# Antibody Fv variants against a Ktedonobacteria stress-response A/B barrel protein

A glutamate on one helix of the target meets both antibody chains at once, through a salt bridge, a hydrogen bond and packing against a proline. It belongs to a mostly helical site on a stress-response A/B barrel domain-containing protein from Ktedonobacteria. All structures and outcomes described here are computed, and none has been measured.

Target sequence: MVTHVVLVQPKAETTKEQIETVLKQAQALKDIIPGIQDAHGGKNLSQHTQGYQYGLVMHFDSMQHLQEYLPHPAHLIVAKEIVSLSDNLIEFNLAQ

Starting design: VH: EVQLVQSGAEVKKPGSSVKVSCKASGGTFSMSSFSWVRQAPGQGLEWMGGIKPIFDAINYAQKFQGRVTITADESTSTAYMELSSLRSEDTAVYYCARFQSDDNGPLKVSWGQGTLVTVSS VL: NFMLTQPHSVSESPGKTVTISCTRSSGSIGSYYVYWYQQRPGSAPTTVIYRNDKRPSGVPDRFSGSIDSSSNSASLTISGLKTEDEADYYCQSGDEFFLIFVFGGGTKLTVL

Backbone model:
Amino acid sequence: MVTHVVLVQPKAETTKEQIETVLKQAQALKDIIPGIQDAHGGKNLSQHTQGYQYGLVMHFDSMQHLQEYLPHPAHLIVAKEIVSLSDNLIEFNLAQ
Amino acid sequence: EVQLVQSGAEVKKPGSSVKVSCKASGGTFSMSSFSWVRQAPGQGLEWMGGIKPIFDAINYAQKFQGRVTITADESTSTAYMELSSLRSEDTAVYYCARFQSDDNGPLKVSWGQGTLVTVSS
Amino acid sequence: NFMLTQPHSVSESPGKTVTISCTRSSGSIGSYYVYWYQQRPGSAPTTVIYRNDKRPSGVPDRFSGSIDSSSNSASLTISGLKTEDEADYYCQSGDEFFLIFVFGGGTKLTVL
Repeated sequence: MVTHVVLVQPKAETTKEQIETVLKQAQALKDIIPGIQDAHGGKNLSQHTQGYQYGLVMHFDSMQHLQEYLPHPAHLIVAKEIVSLSDNLIEFNLAQ
Repeated sequence: EVQLVQSGAEVKKPGSSVKVSCKASGGTFSMSSFSWVRQAPGQGLEWMGGIKPIFDAINYAQKFQGRVTITADESTSTAYMELSSLRSEDTAVYYCARFQSDDNGPLKVSWGQGTLVTVSS
Repeated sequence: NFMLTQPHSVSESPGKTVTISCTRSSGSIGSYYVYWYQQRPGSAPTTVIYRNDKRPSGVPDRFSGSIDSSSNSASLTISGLKTEDEADYYCQSGDEFFLIFVFGGGTKLTVL
């Protein structure tokens, strides 16, 4: 199992509604793209975010499923929107 | 069904530049990535850089940083590679390669026919 | 930043089986997909294996790809060797999403 984490630093002009909408679209990818066990996204509850106010956590069955997810057209559409709303992103992947 | 057609062979003088084109057909151009790979006579394949048009993302191999410029034009479905300050060791066949996803899974790879660039004094 | 190491050359007789290795220097071979390209003299490369072990349409099933986590390597196996299989073979890996690509040095296959 591979845990895939994306931390999002929104642009100053990005609204709460915009980022929450795109994170819901990202979570819905588990119903479209094979090998996603679960997906959770939302506001970073830490007091020490360094501007990374939102995040997405996905659990994949395998590294191969993560590799198929990243270039998947459905993911690319969502990823383009997240990138357009963000100053920066951090990706973290962990094998379990 | 996916085809990559590159521009024709070129003969260049040292110190000049060359711009090679790679016209793609089939699939969604912006969702692909395009890599440029060269091969000097008798040598192996050498990655130069690539572009992912959907993000306007570009990365160059360190060896070519500062001399290579990779671009894409979605309206013509064409990727470009320009190599400046040409030297005799830049004599090579230059290939484009397209990585794309489809219903059968990600990252199928297509190769262009290659473009011979000869740098001679 | 990793390297892929291939043997410089391999040879085998027609009808036999050959395996070409592709060893990754650092990080896991399973982190990225491995591709195998065949290049005959004077021709562009063609893809014989994509995504570790998949064959494009038109590639004979005697070509197969595999991953070995214990040796941190990928392999291209060609069974029932034919003289037409004589070519250079390259492995390639990397992260297409972040535009990171690494080629192996290539292996010259001779069919004797």

Numbering is sequential along each chain. The prefixes H: and L: mark the binder's heavy and light chains, and unprefixed residues belong to the target.

At the start, the glutamate, Glu68, contacts L:Arg51, L:Tyr33 and H:Pro106. H:Met31, H:Ile54 and H:Phe55 cover a largely nonpolar stretch from Pro73 to Lys80, while L:Phe97 and L:Phe98 reach Leu70 and Glu91, respectively. Each candidate is built from and compared with the working design, the best so far.

## L:Y32A

L:Y32A is predicted to diminish binding sharply. This CDR-L1 tyrosine only grazes Gln67, yet the alanine variant has no reliable placement on the target. So slight a contact does not explain the loss, although the ring may support the loop's shape.

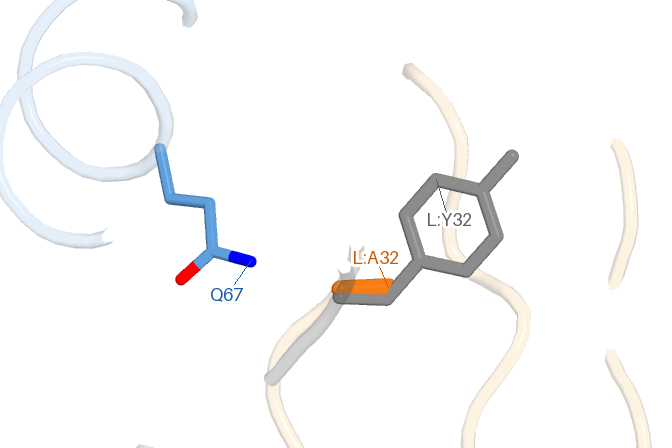
L:Y32A overlaid on the earlier pose near Gln67, with the old side chain gray, the new one orange and the target blue. These views use one predicted model apiece and draw its polar contacts as dashes; a bond that most other predictions lack is treated as absent in the text.

## H:M31R

H:M31R scores far below the working design. The CDR-H1 methionine lies against Pro73, Leu76 and Ile77, and with arginine no dependable complex emerges. This nonpolar patch probably offers nothing to offset burying a charge.

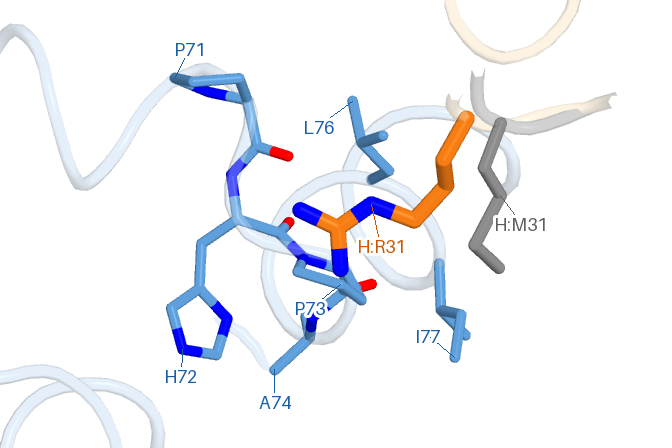
H:M31R overlaid on the earlier pose beside Pro73, Leu76 and Ile77.

## L:Y33D

With L:Y33D, predicted binding is much weaker. The tyrosine rests against Gln64, Gln67 and Glu68, hydrogen bonding to Glu68 and the Gln64 backbone; the variant's binding mode is uncertain. Aspartate removes the ring and likely brings a repulsive charge near Glu68.

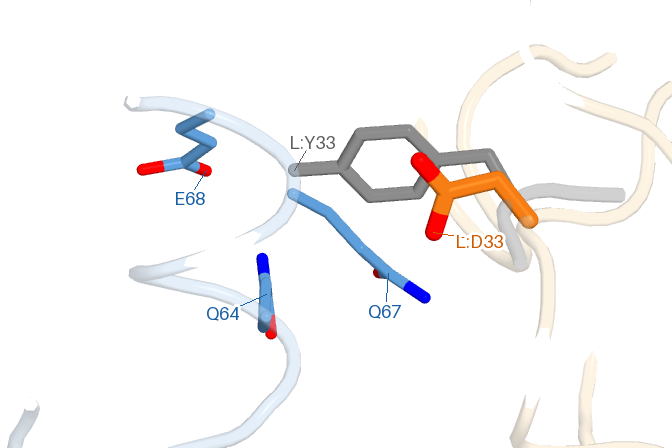
L:Y33D overlaid on the earlier pose with Gln64, Gln67 and Glu68.

## H:S101I + H:P106H + L:G30L

H:S101I + H:P106H + L:G30L ranks far worse. In CDR-H3, H:Ser101 hydrogen bonds to the Pro71 backbone and touches Pro73, while H:Pro106 meets Glu68. L:Gly30 brushes Met63 and Gln67. The candidate cannot be placed reliably. Replacing proline or glycine could reshape a loop, but no single substitution can be blamed.

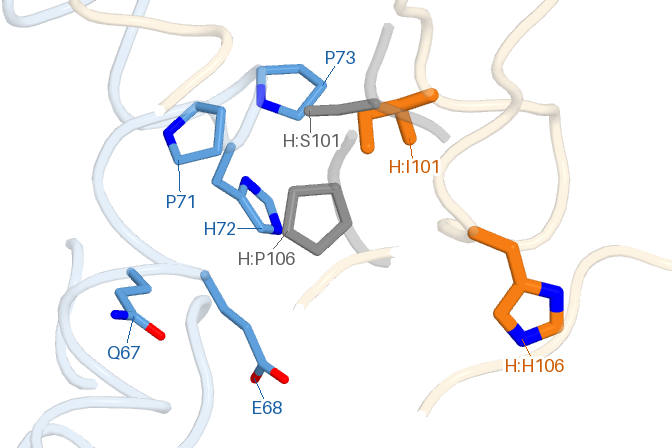
H:S101I and H:P106H overlaid on the earlier pose near Glu68, Pro71 and Pro73.

## L:F97I

L:F97I is predicted to diminish binding greatly. The CDR-L3 phenylalanine sits against Leu70, His75 and Leu76, whereas isoleucine leaves the complex poorly defined. Hydrophobicity alone seems insufficient here, perhaps because a branched side chain cannot fill the space of a flat ring.

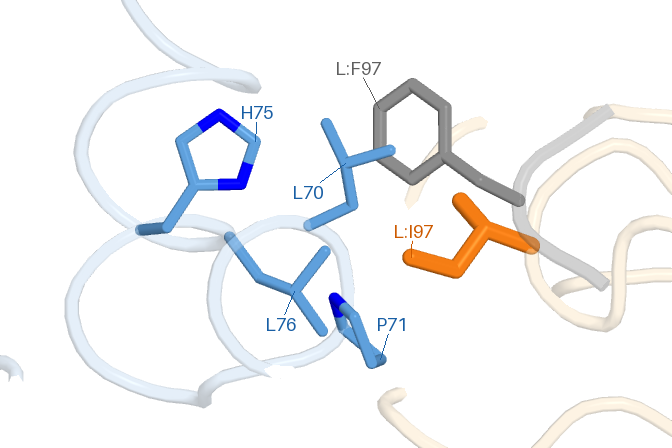
L:F97I overlaid on the earlier pose among Leu70, His75 and Leu76.

## L:S31D

L:S31D is predicted to boost binding and enters the working design. The serine's backbone hydrogen bond to Gln67 gives way to aspartate packing against Met63. Nearby, L:Gly30 gains a backbone hydrogen bond to Gln64, and L:Tyr32 takes over packing against Gln67 from L:Tyr33. The benefit may come from CDR-L1 settling differently, since no salt bridge appears.

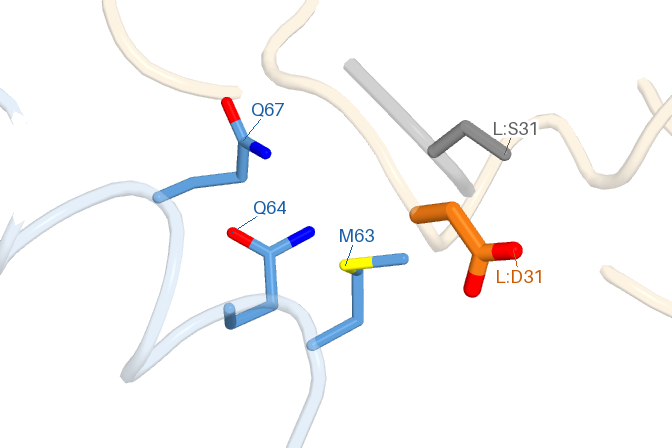
L:S31D with Met63, Gln64 and Gln67.

## H:I54A

Predicted binding is far weaker with H:I54A. The CDR-H2 isoleucine contacts Leu76 and Lys80, and its truncation leaves no trustworthy pose. Alanine is probably too short to cover the leucine and the aliphatic stem of the lysine.

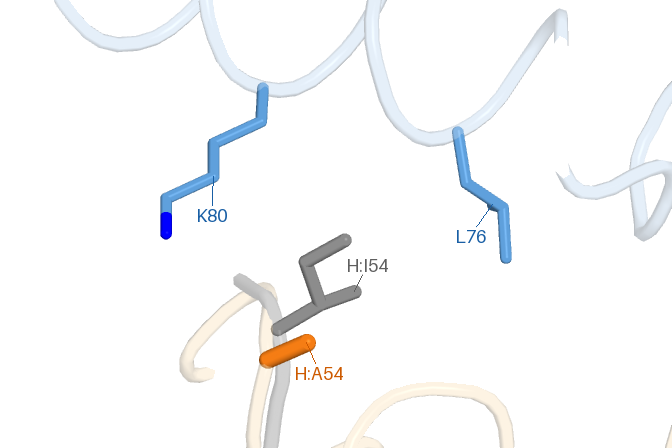
H:I54A overlaid on the earlier pose beside Leu76 and Lys80.

## L:F98L

L:F98L scores below the working design. Phenylalanine leans on Glu91, in a target strand, but leucine keeps no consistent contact. Neighboring L:Phe97 also loses Leu76, suggesting that the effect spreads along CDR-L3.

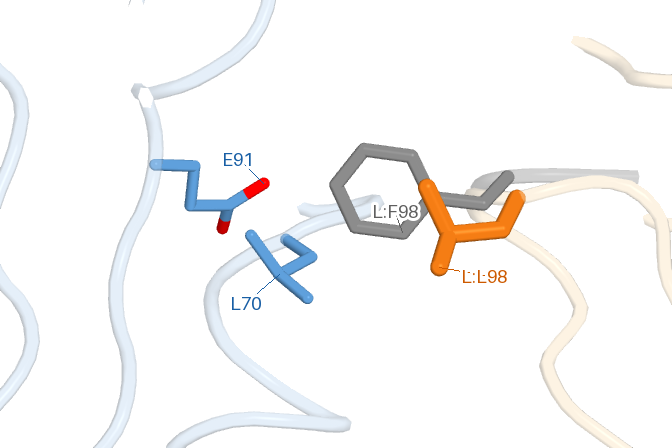
L:F98L with Leu70 and Glu91.

## L:Y32F + L:E96R + L:F98I

The candidate L:Y32F + L:E96R + L:F98I ranks much worse. Beforehand, L:Tyr32 contacts Gln67, L:Glu96 skims Pro71 and L:Phe98 meets Glu91; afterward, the pose is unresolved. The lost hydroxyl, reversed charge and lost ring cannot be assessed separately.

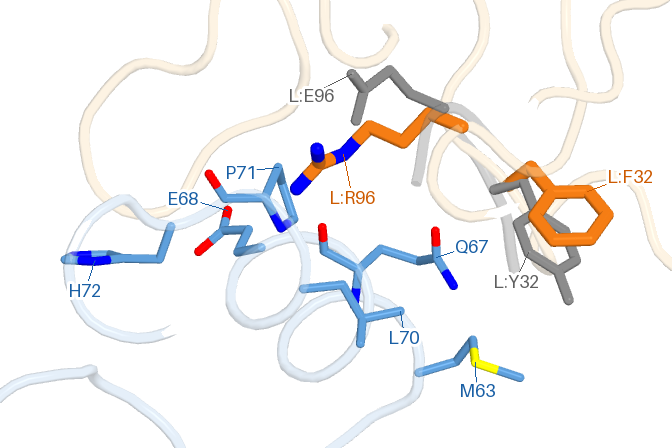
L:Y32F and L:E96R overlaid on the earlier pose near Met63, Gln67 and Pro71.

## H:F55L + H:S101Y

With H:F55L + H:S101Y, predicted binding is stronger, and both substitutions are carried forward. H:Phe55 touches Leu76, Ala79, Lys80 and Val83 in the working design, and leucine retains Ala79 and Lys80. H:Ser101, by now only grazing Pro71 and Pro73, becomes a tyrosine lying against His72 and Pro73. The added ring packing may outweigh the reduced CDR-H2 coverage, but neither change is tested alone.

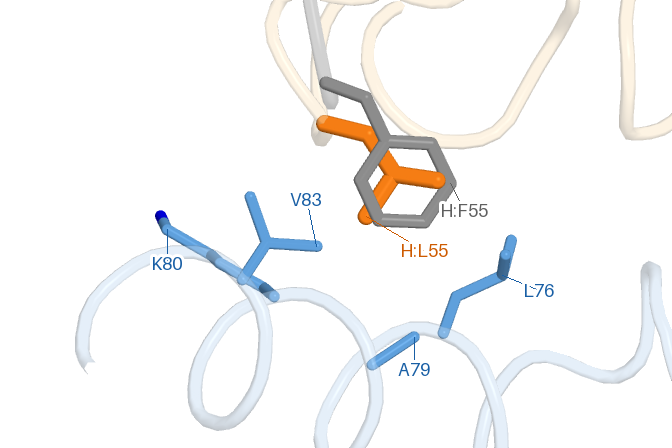
H:F55L with Leu76, Ala79, Lys80 and Val83.

## H:M31W + L:D31I

H:M31W + L:D31I scores far below the working design. H:Met31 covers Pro73, Leu76 and Ile77, and L:Asp31 touches Met63, but their replacements yield no reliable complex. Tryptophan may be too bulky for a patch that accepts flexible methionine, though the isoleucine could also contribute.

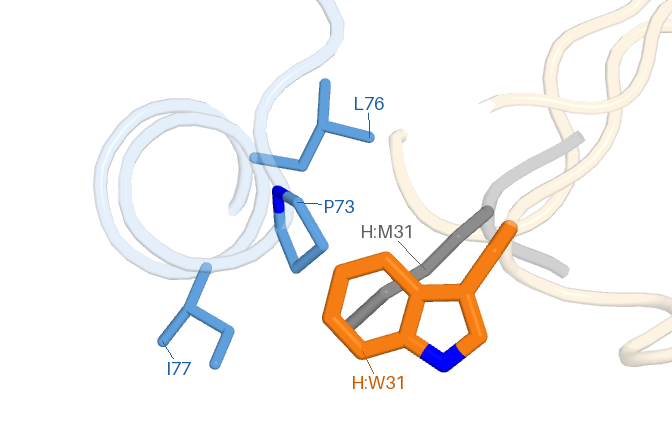
H:M31W with Pro73, Leu76 and Ile77.

## H:K52R

H:K52R ranks better and is retained. The CDR-H2 lysine scarcely reaches Leu76, whereas arginine packs against it; meanwhile, L:Tyr33 loses its hydrogen bond to Gln64. With charge unchanged, the gain plausibly reflects arginine's reach and broad guanidinium group.

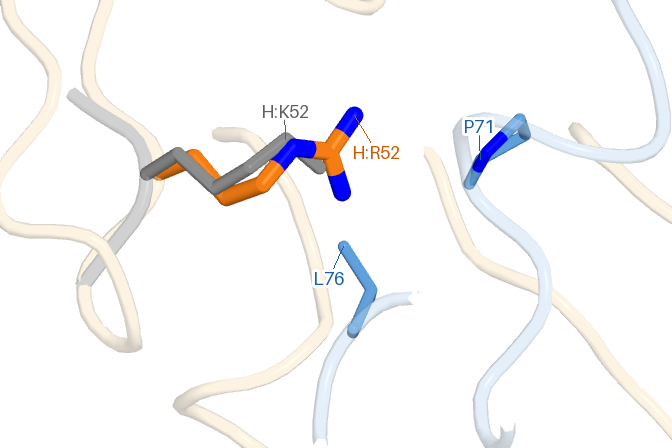
H:K52R with Pro71 and Leu76.

## H:N104S

H:N104S leaves predicted binding essentially unchanged and is not adopted. Neither residue at this CDR-H3 position holds a persistent target contact, which fits the neutral result.

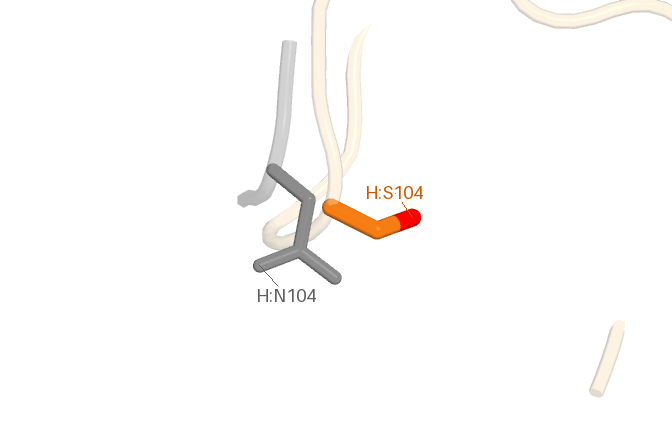
H:N104S, with no target residue close enough to draw.

## L:F97Y

L:F97Y scores about level with the working design, which keeps phenylalanine. Both rings contact Leu70 and His75. Elsewhere, H:Tyr101 gains a hydrogen bond to the Glu68 backbone, while H:Pro106 loses its packing against Glu68. Set beside the isoleucine result, this suggests that aromatic shape matters and the hydroxyl adds little.

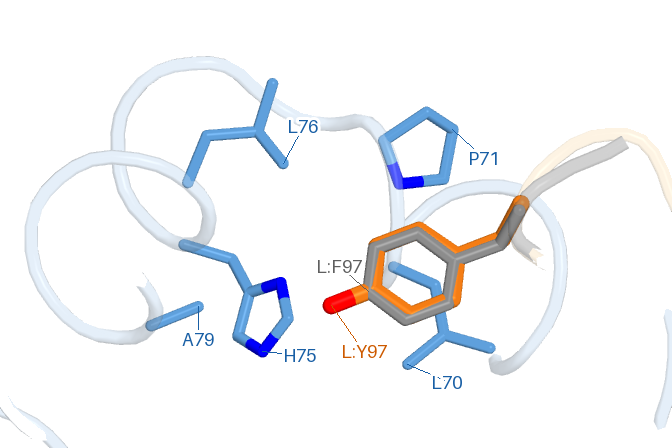
L:F97Y with Leu70, His75 and Leu76.

## H:S33A + L:D31L + L:F98N

H:S33A + L:D31L + L:F98N is predicted to boost binding, and all three substitutions are kept. Neither H:Ser33 nor H:Ala33 steadily touches the target. L:Leu31 exchanges the aspartate's Met63 contact for a backbone hydrogen bond to Gln67. L:Asn98 replaces ring packing with a hydrogen bond to Glu91, which an amide can donate and a leucine side chain cannot. The individual contributions remain unresolved.

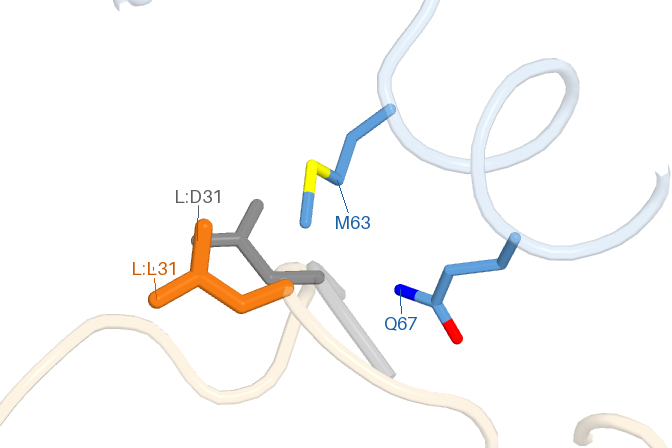
L:D31L with Met63 and Gln67.

## Final design and preferences of the site

The best design carries H:S33A + H:K52R + H:F55L + H:S101Y + L:S31L + L:F98N relative to the start. It ranks far better than that design, and its interface is modelled with confidence.

Final sequence: VH: EVQLVQSGAEVKKPGSSVKVSCKASGGTFSMSAFSWVRQAPGQGLEWMGGIRPILDAINYAQKFQGRVTITADESTSTAYMELSSLRSEDTAVYYCARFQYDDNGPLKVSWGQGTLVTVSS VL: NFMLTQPHSVSESPGKTVTISCTRSSGSIGLYYVYWYQQRPGSAPTTVIYRNDKRPSGVPDRFSGSIDSSSNSASLTISGLKTEDEADYYCQSGDEFNLIFVFGGGTKLTVL

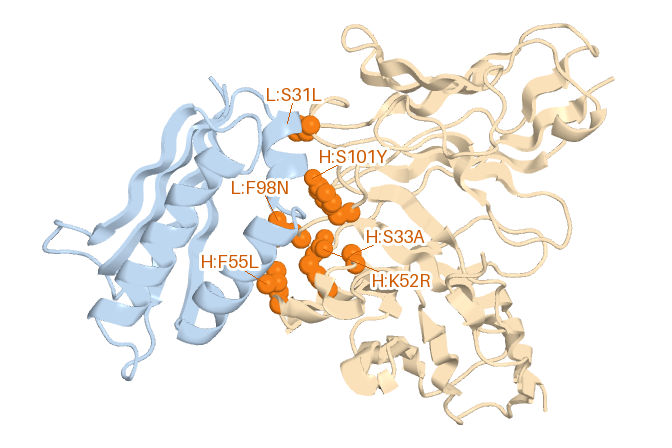
The whole final complex, with the target pale blue, the binder pale orange and side chains that differ from the start as orange spheres.

Along Pro73 to Lys80, the predictions favor medium-sized nonpolar side chains: H:Met31, H:Ile54 and H:Leu55. They also favor H:Arg52 over lysine, although its Leu76 packing is not among the final design's main contacts. Aromatic rings suit the two histidines, with phenylalanine or tyrosine at L:97 against His75 and Leu70, and H:Tyr101, introduced together with H:Leu55, against His72 and Pro73.

On the polar side, the favored designs keep L:Tyr32 beside Gln67 and hold Glu68 with L:Tyr33 and L:Arg51, the latter never varied. Glu91 accepts either a ring or an amide at L:98, and L:31 accommodates both polar and nonpolar residues.

The predictions disfavor arginine at H:31, aspartate at L:33, truncation of H:Ile54 or L:Tyr32 to alanine, and branched aliphatic replacements at L:97 and L:98.